Client: A lysine on one of the target's loops sits among several side chains of my nanobody. The target is a bacterial rhodanese domain-containing protein.

Target sequence: MKPKDLKSKITNKEEFILLDVREREEFEPENTIPGAQNMPMGKVFLEAAKGNLPKDKKIITICKKGGRCEIVARELEKKGYDIEHLEGGIDAWKEEAS

Starting nanobody: QVQLVESGGGLAKPGGSLRLSCVATGTISSIFMMGWYRQAPGKDRELVAEIMMDGRIRYADSVKGRFTISRDDAKNAVYLQMSDLKSEDTAVYYCNIFGTDEESIPGLVRAYWGQGTRVTVSS

The two are predicted to dock like this:
């Protein structure tokens, strides 16, 4: 989804799970989207394999520029998750919000 | 768990004023929006006023210039100053927060609602 689509979900109070798939060392509260849970790409795949990620809620993956989060979203979509990445990542989000 | 506690409702005369307060308690961790909705008997719940996390404010057209929303981030509180009250403002007023809870599913962003506070404006 594009940044404007996520903004619309927020405005419409649509429920979602927000995952920052960067490594822990890259993650700071100030350099992500507020409310994002840090869950590195490898951990996302591990938790999905354990059945610990919900399939009945929309999941939105973010990273800095949209690359890693796209990989995560594509792979989990194949497994039946309702999941999308944020196109252009956190950088695109901050540009749209400014 | 996040809990929203509203206060300040009651009976007013036309042209009067009331101040509504809402405090978010518990494990709230991030807030995208906070504000007020209202529901009159037999009608749908409607937006009254809300504040986005970037500071932008939106009002329903019917309350513009009469109601003022504000927040206190240190207290996780939102306020609605209602002035020039009209009979059409009679409703149950609900506090709303769109955000996250530390004790919920990690990363879950959703709406949280108060129990409501009744405002009655009668001539």
């Amino acid at each position: 989804m594009k940044p404007k689509d996520l903004k619309s979900k927020i405005t419409n109070k649509e429920e979602f799970i927000l995952l920052d798939v960067r490594e822990r060392e890259e993650f700071e509260p100030e350099n992500t989207i507020p409310g994002a849970q840090n869950m590195p790409m490898g951990k996302v795949f591990l938790e999905a394999a354990k059945g610990n990620l919900p399939k009945d809620k929309k999941i939105i993956t973010i990273c800095k520029k949209g690359g890693r989060c796209e990989i995560v979203a594509r792979e989990l979509e194949k497994k039946g998750y309702d999941i999308e990445h944020l196109e252009g990542g956190i950088d695109a989000w901050k540009e749209e919000a400014s | 768990q996040v809990q929203l506690v509203e206060s300040g409702g009651g009976l007013a005369k036309p042209g009067g004023s009331l101040r509504l307060s809402c405090v978010a308690t518990g494990t709230i961790s991030s807030i995208f929006m906070m504000g007020w909705y209202r529901q009159a008997p037999g009608k749908d719940r409607e937006l009254v006023a809300e504040i986005m996390m970037d500071g932008r404010i939106r009002y329903a057209d019917s309350v513009k210039g009469r109601f003022t929303i504000s927040r206190d981030d240190a207290k996780n509180a939102v306020y609605l100053q209602m002035s020039d009250l009209k009979s059409e403002d009679t409703a149950v007023y609900y506090c709303n927060i769109f955000g996250t809870d530390e004790e919920s599913i990690p990363g879950l962003v959703r709406a949280y609602w108060g129990q409501g506070t009744r405002v009655t404006v009668s001539s």

Consultant: That is target K13, numbering each chain sequentially rather than by an antibody scheme. Your Y37, E50 and N96 surround it, while CDR3 pairs with the target strand carrying F16 and L18. All the structures and binding effects here are computed predictions, not laboratory measurements.

Client: Binder M53 touches target P34, F98 touches I10, K13, E14 and F16, and P106 touches Q37. After M53L, F98W and P106R, does the nanobody bind more or less avidly?

Consultant: Far less avidly, the prediction suggests, and no reliable pose emerges. Tryptophan may be too bulky at 98, but any of the mutations could be responsible.

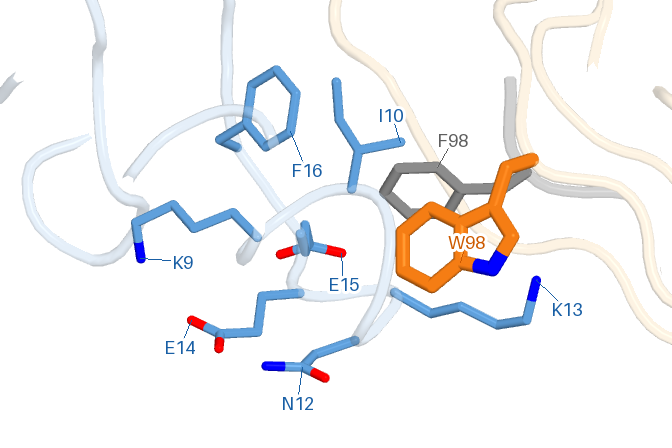
F98W overlaid on the earlier pose near target I10, K13, E14 and F16, with the old side chain gray, the new one orange and target residues blue. Here and below, any dashes link polar atoms that lie close in one sampled model; a bond that most other predictions lack is treated as absent in the text.

Client: M33 rests against target I10, T11 and K13, and T100 against G35. What's the binding outcome of M33I with T100R?

Consultant: A predicted improvement, so this mutant becomes the parent sequence. I33 keeps the same neighbors. R100 hydrogen-bonds to target Q37 and the backbone of G35 and A36, and binder Y37 now hydrogen-bonds to K13. Arginine's reach and hydrogen-bond donors plausibly suit that loop, though isoleucine may contribute too.

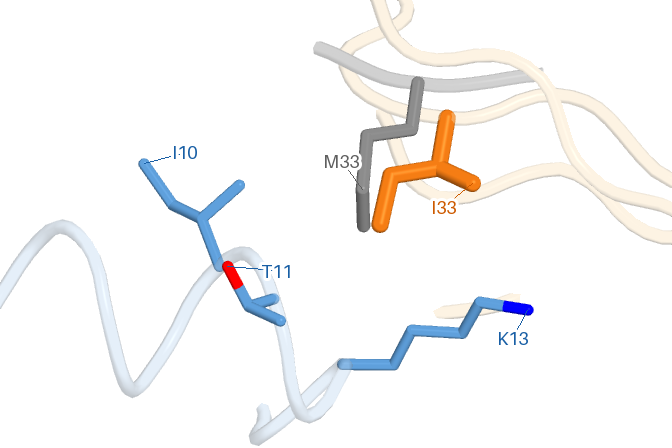
M33I beside target I10, T11 and K13.

Client: R100 has those hydrogen bonds, and G107 pairs backbones with target L18. Tell me if R100W with G107T compromises binding.

Consultant: Yes, predicted binding suffers. W100 lies against target P34 and G35 without arginine's bonds, and T107's backbone bonds to Q37 instead of L18. Either loss could matter.

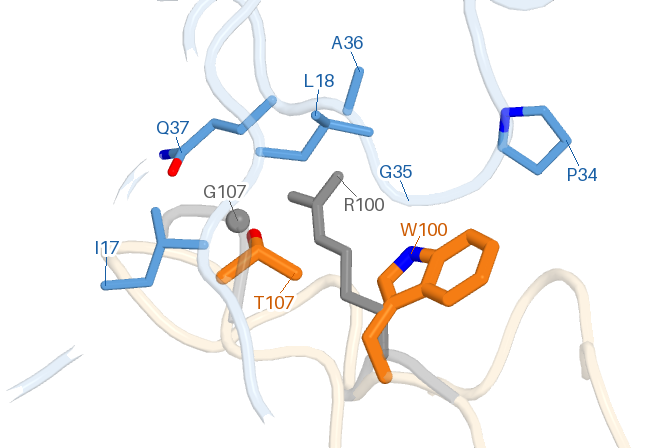
R100W and G107T near target L18, P34, G35 and Q37.

Client: F98 sits among target I10, K13, E14 and F16, and R100 holds the G35 loop. Do F98Y and R100L make binding more or less avid?

Consultant: Much less avid, as modelled. Y98 gains a hydrogen bond to target E14's backbone but leaves F16, while L100 only touches G35. Leucine's side chain cannot hydrogen-bond, which may be the cost.

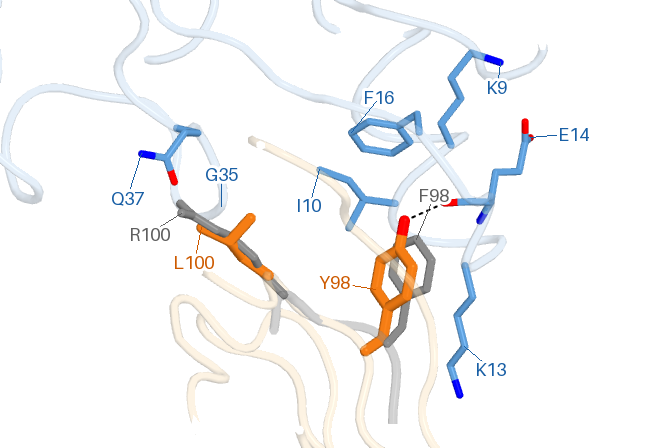
F98Y and R100L near target I10, K13, E14, G35 and Q37.

Client: E50 forms a salt bridge with target K13, and L108 lies against E15 and I17. What comes of E50D with L108E?

Consultant: A large predicted reduction, with no trustworthy pose. Aspartate may be too short to reach the lysine, and glutamate brings negative charge beside target E15.

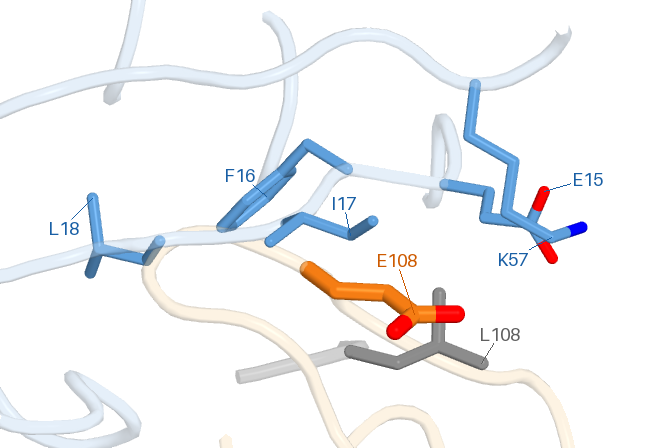
L108E overlaid on the earlier pose near target E15, I17 and K57.

Client: D54 has no lasting contact, F98 sits by target I10 and K13, and V109 touches F16 and pairs with its backbone. Tell me if D54E, F98Y and V109L compromise binding.

Consultant: They do, in the prediction. Yet Y98 bonds to target E14's backbone, and L109 keeps the pairing while reaching L18 and G35. E54 stays unengaged. A few contacts elsewhere go, including binder S30's bond to G35, but nothing clearly explains the decline.

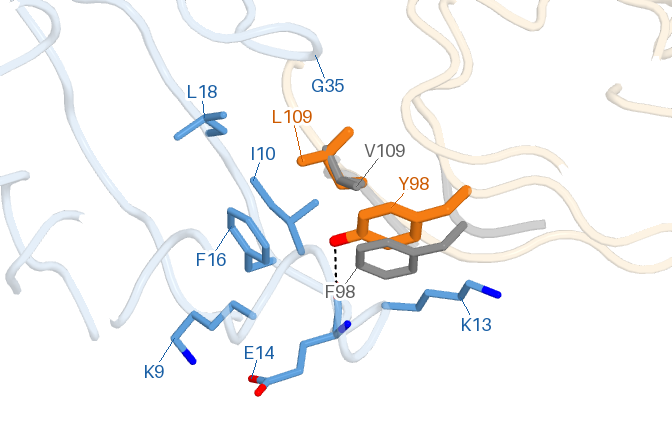
F98Y and V109L near target I10, K13, E14, F16, L18 and G35.

Client: F32 touches target I10 and P34. With F32V alongside the same F98Y and V109L, is binding more or less avid?

Consultant: More avid, the model suggests, and this is the new parent sequence. V32 touches only target P34, while Y98 and L109 make the same contacts as in the previous mutant. Leucine may fill the hydrophobic patch better than valine. Since that pair appears in both mutants, the difference lies with adding F32V, omitting D54E, or both.

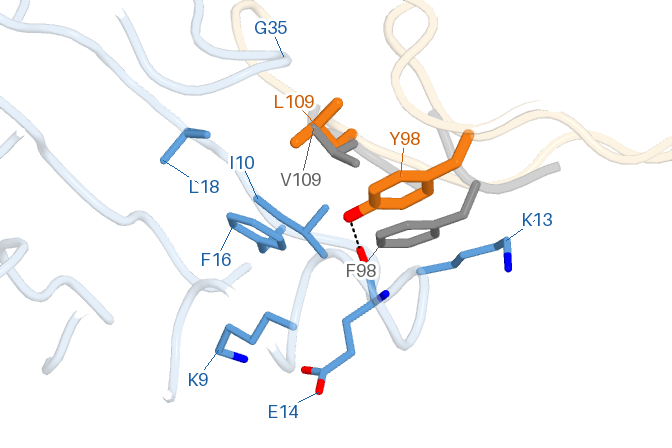
F98Y and V109L beside target I10, K13, E14, F16, L18 and G35.

Client: N96 touches target K13, and R100 bonds to G35 and Q37. What's the outcome of N96D with R100I?

Consultant: An expected reduction in binding. D96 gains a salt bridge with target K13, but I100 merely touches Q37, and binder G107 loses its pairing with L18. The new charge pair apparently cannot offset the missing hydrogen bonds.

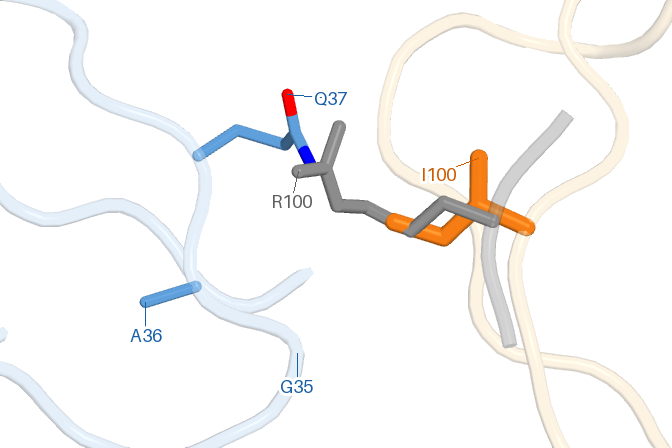
R100I near target G35, A36 and Q37.

Client: I33 touches target I10 and K13, and L109 covers F16, L18 and G35. Tell me if I33W with L109H compromises binding.

Consultant: Yes, severely, as computed. W33 bonds to target I10's backbone and H109 to G35's, but both give up packing, against I10 and F16 respectively. Hydrophobic fit may matter more here than extra hydrogen bonds.

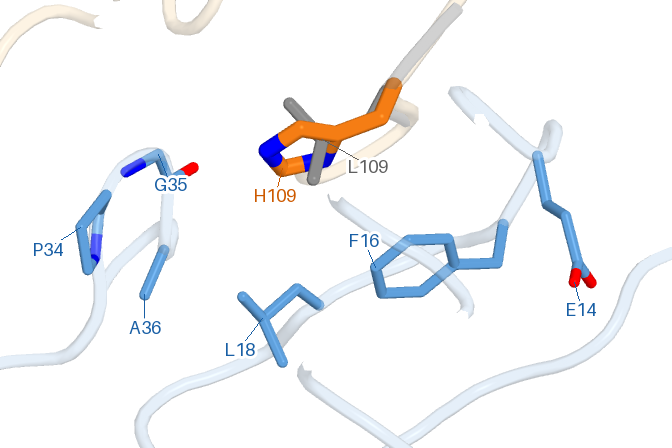
L109H near target F16, L18 and G35.

Client: L108 contacts target E15, F16, I17 and K57, with L109 on the neighboring patch. After L108K and L109T, is binding more or less avid?

Consultant: Far less avid, by prediction, and the pose moves. K108 finds no lasting partner, while T109 only grazes target N52. The leucines probably anchor CDR3 along the strand.

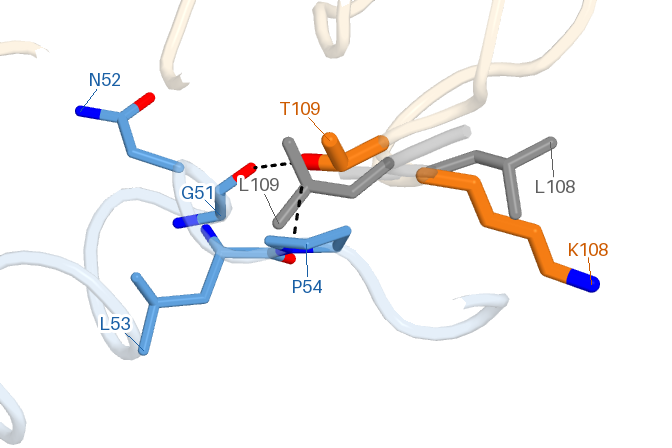
L108K and L109T near target G51, N52, L53 and P54, with the earlier binder overlaid on the new pose.

Client: S30 just brushes target G35, and L108 lies across E15 to I17. What's the binding outcome of S30D with L108E?

Consultant: A steep predicted reduction, without a credible pose. Both mutants carrying L108E behave this way, which suggests an acid is unwelcome beside target E15 and I17, although it never appears alone.

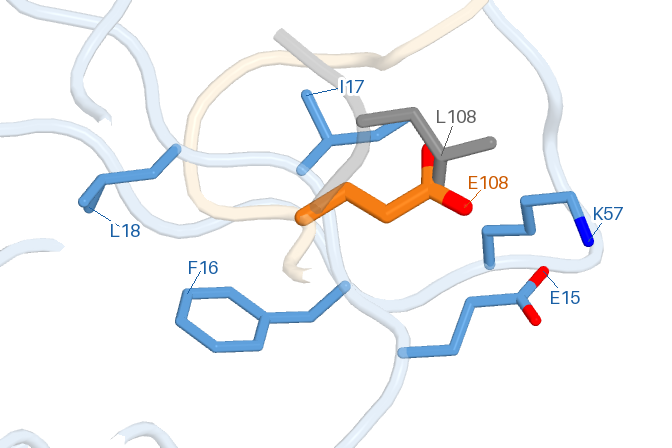
L108E overlaid on the earlier pose near target E15, F16, I17 and K57.

Client: E50 pairs with target K13, and Y98 touches I10, K13 and E14. Tell me if E50I with Y98W compromises binding.

Consultant: Yes, heavily, in the model, which settles on no dependable pose. Isoleucine cannot form the salt bridge, and tryptophan may again crowd position 98.

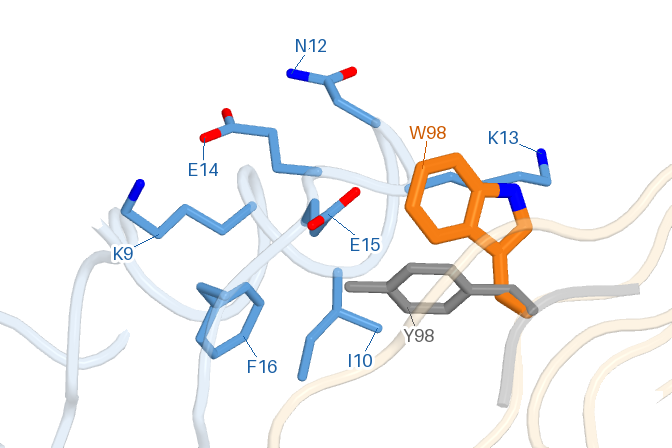
Y98W overlaid on the earlier pose near target I10, K13, E14 and F16.

Client: V32 touches target P34, R56 sits near the like-charged K7, and L109 covers F16, L18 and G35. Do V32R, R56W and L109H make binding more or less avid?

Consultant: Much less avid, the prediction says. R32 touches target I10 and bonds to P34's backbone, W56 has no lasting contact, and H109 keeps leucine's neighbors. The contacts hardly explain this, though polar side chains at 32 and 109 may suit their hydrophobic surroundings poorly.

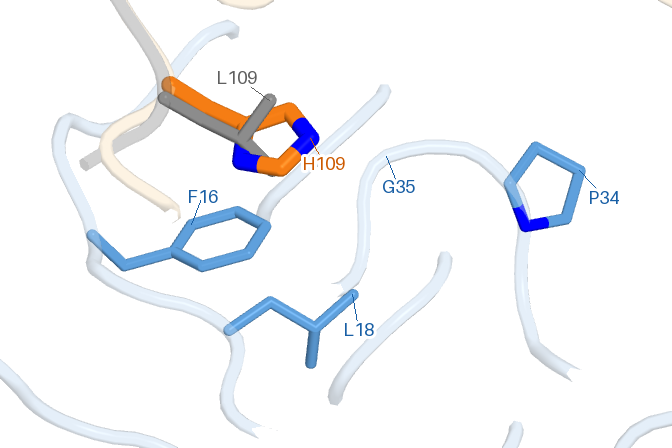
L109H beside target F16, L18, P34 and G35.

Client: V32 meets target P34, I33 meets I10 and K13, and R100 bonds to G35 and Q37. What comes of V32S, I33V and R100T?

Consultant: A reduction in computed binding. S32 bonds to target P34's backbone, but V33 loses I10 and T100 scarcely reaches G35. The smaller side chains probably leave the interface underfilled.

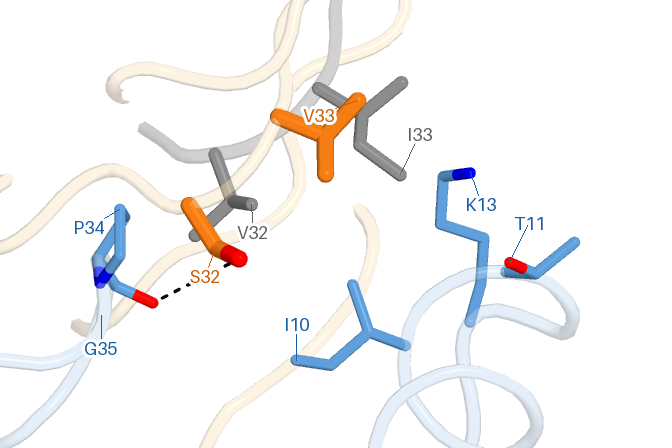
V32S and I33V near target I10, K13 and P34.

Client: N96 rests against target K13, and R100 bonds to G35 and Q37. Tell me if N96D with R100F compromises binding.

Consultant: It is predicted to. D96 again forms a salt bridge, while F100 touches target Q37 without hydrogen bonding. Every mutant that replaces R100 fares worse, which points to arginine's bonds and leaves N96D's own effect unknown.

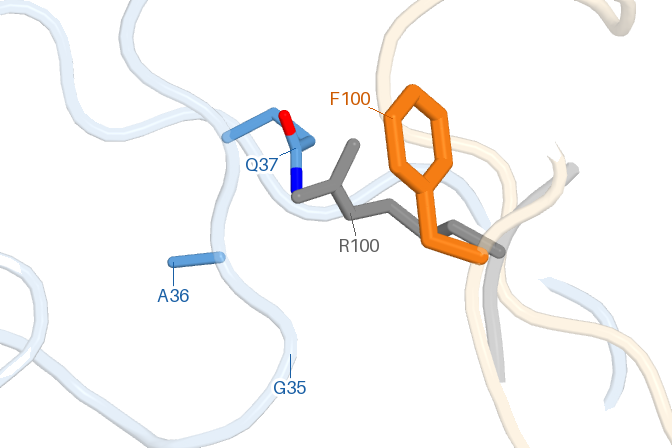
R100F near target G35, A36 and Q37.

Client: V32 and M53 both touch target P34. After V32I and M53S, is binding more or less avid?

Consultant: Apparently neither; predicted binding looks about the same, so the parent sequence stays. I32 adds target I10 and G35, while S53 almost loses P34. The effects may cancel, or both positions may be tolerant.

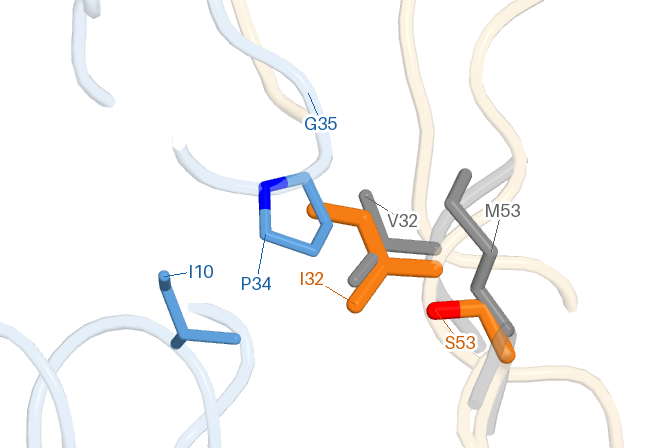
V32I and M53S near target I10, P34 and G35.

Client: I33 touches target I10 and K13, Y98 those and E14, and L108 touches E15, F16, I17 and K57. What's the outcome of I33F, Y98M and L108I?

Consultant: A large modelled reduction. F33 keeps only target K13, M98 only I10, and I108 only I17 and K57, while binder I105 loses its packing. All are hydrophobic replacements, so shape probably matters as well.

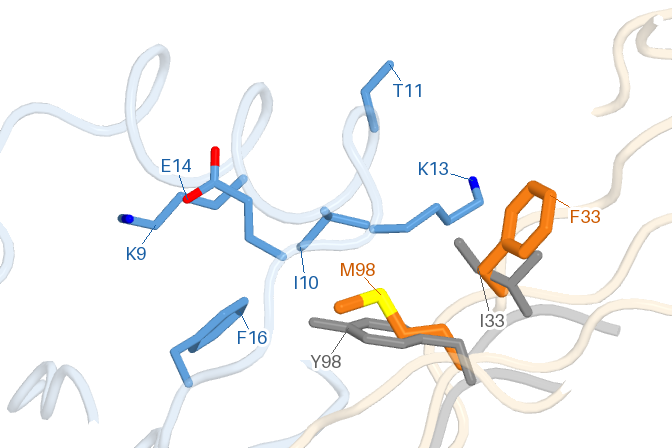
I33F and Y98M near target I10, K13 and E14.

Client: Which design is best overall?

Consultant: The one carrying F32V, M33I, F98Y, T100R and V109L. It is predicted to bind far better than the start, with a confidently modelled interface.

Final nanobody: QVQLVESGGGLAKPGGSLRLSCVATGTISSIVIMGWYRQAPGKDRELVAEIMMDGRIRYADSVKGRFTISRDDAKNAVYLQMSDLKSEDTAVYYCNIYGRDEESIPGLLRAYWGQGTRVTVSS

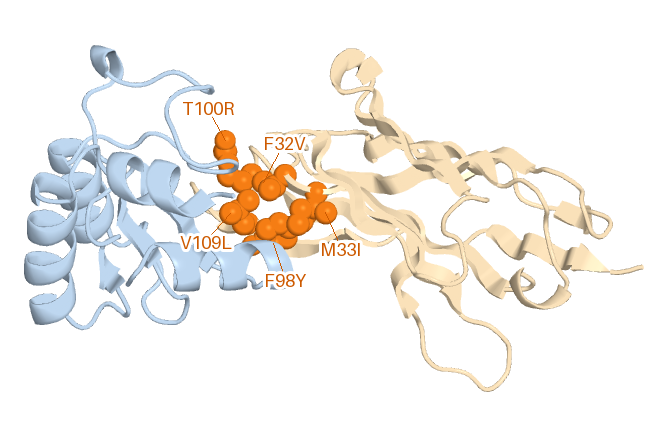
The final complex, with the target pale blue, the binder pale orange and side chains that differ from the start as orange spheres.

Client: What does this target want from a binder?

Consultant: The mutations always come in groups, so each position's role is inferred. Around target K13, the predictions favor a salt bridge from glutamate at binder position 50 and a hydrogen bond from Y37, with isoleucine at 33 and tyrosine at 98 also covering I10. Along the target strand, they favor backbone pairing through G107 and L109, and leucines at 108 and 109 against F16, I17 and L18. At target G35 and Q37 they favor arginine's long, hydrogen-bonding side chain at 100, and at P34 a modest hydrophobic residue at 32.

They argue against tryptophan at 98, aromatics at 33, charge at 108, polar residues at 109, and replacing E50 or R100. A new hydrogen bond or salt bridge is no guarantee of better predicted binding, especially when existing packing or bonds are lost.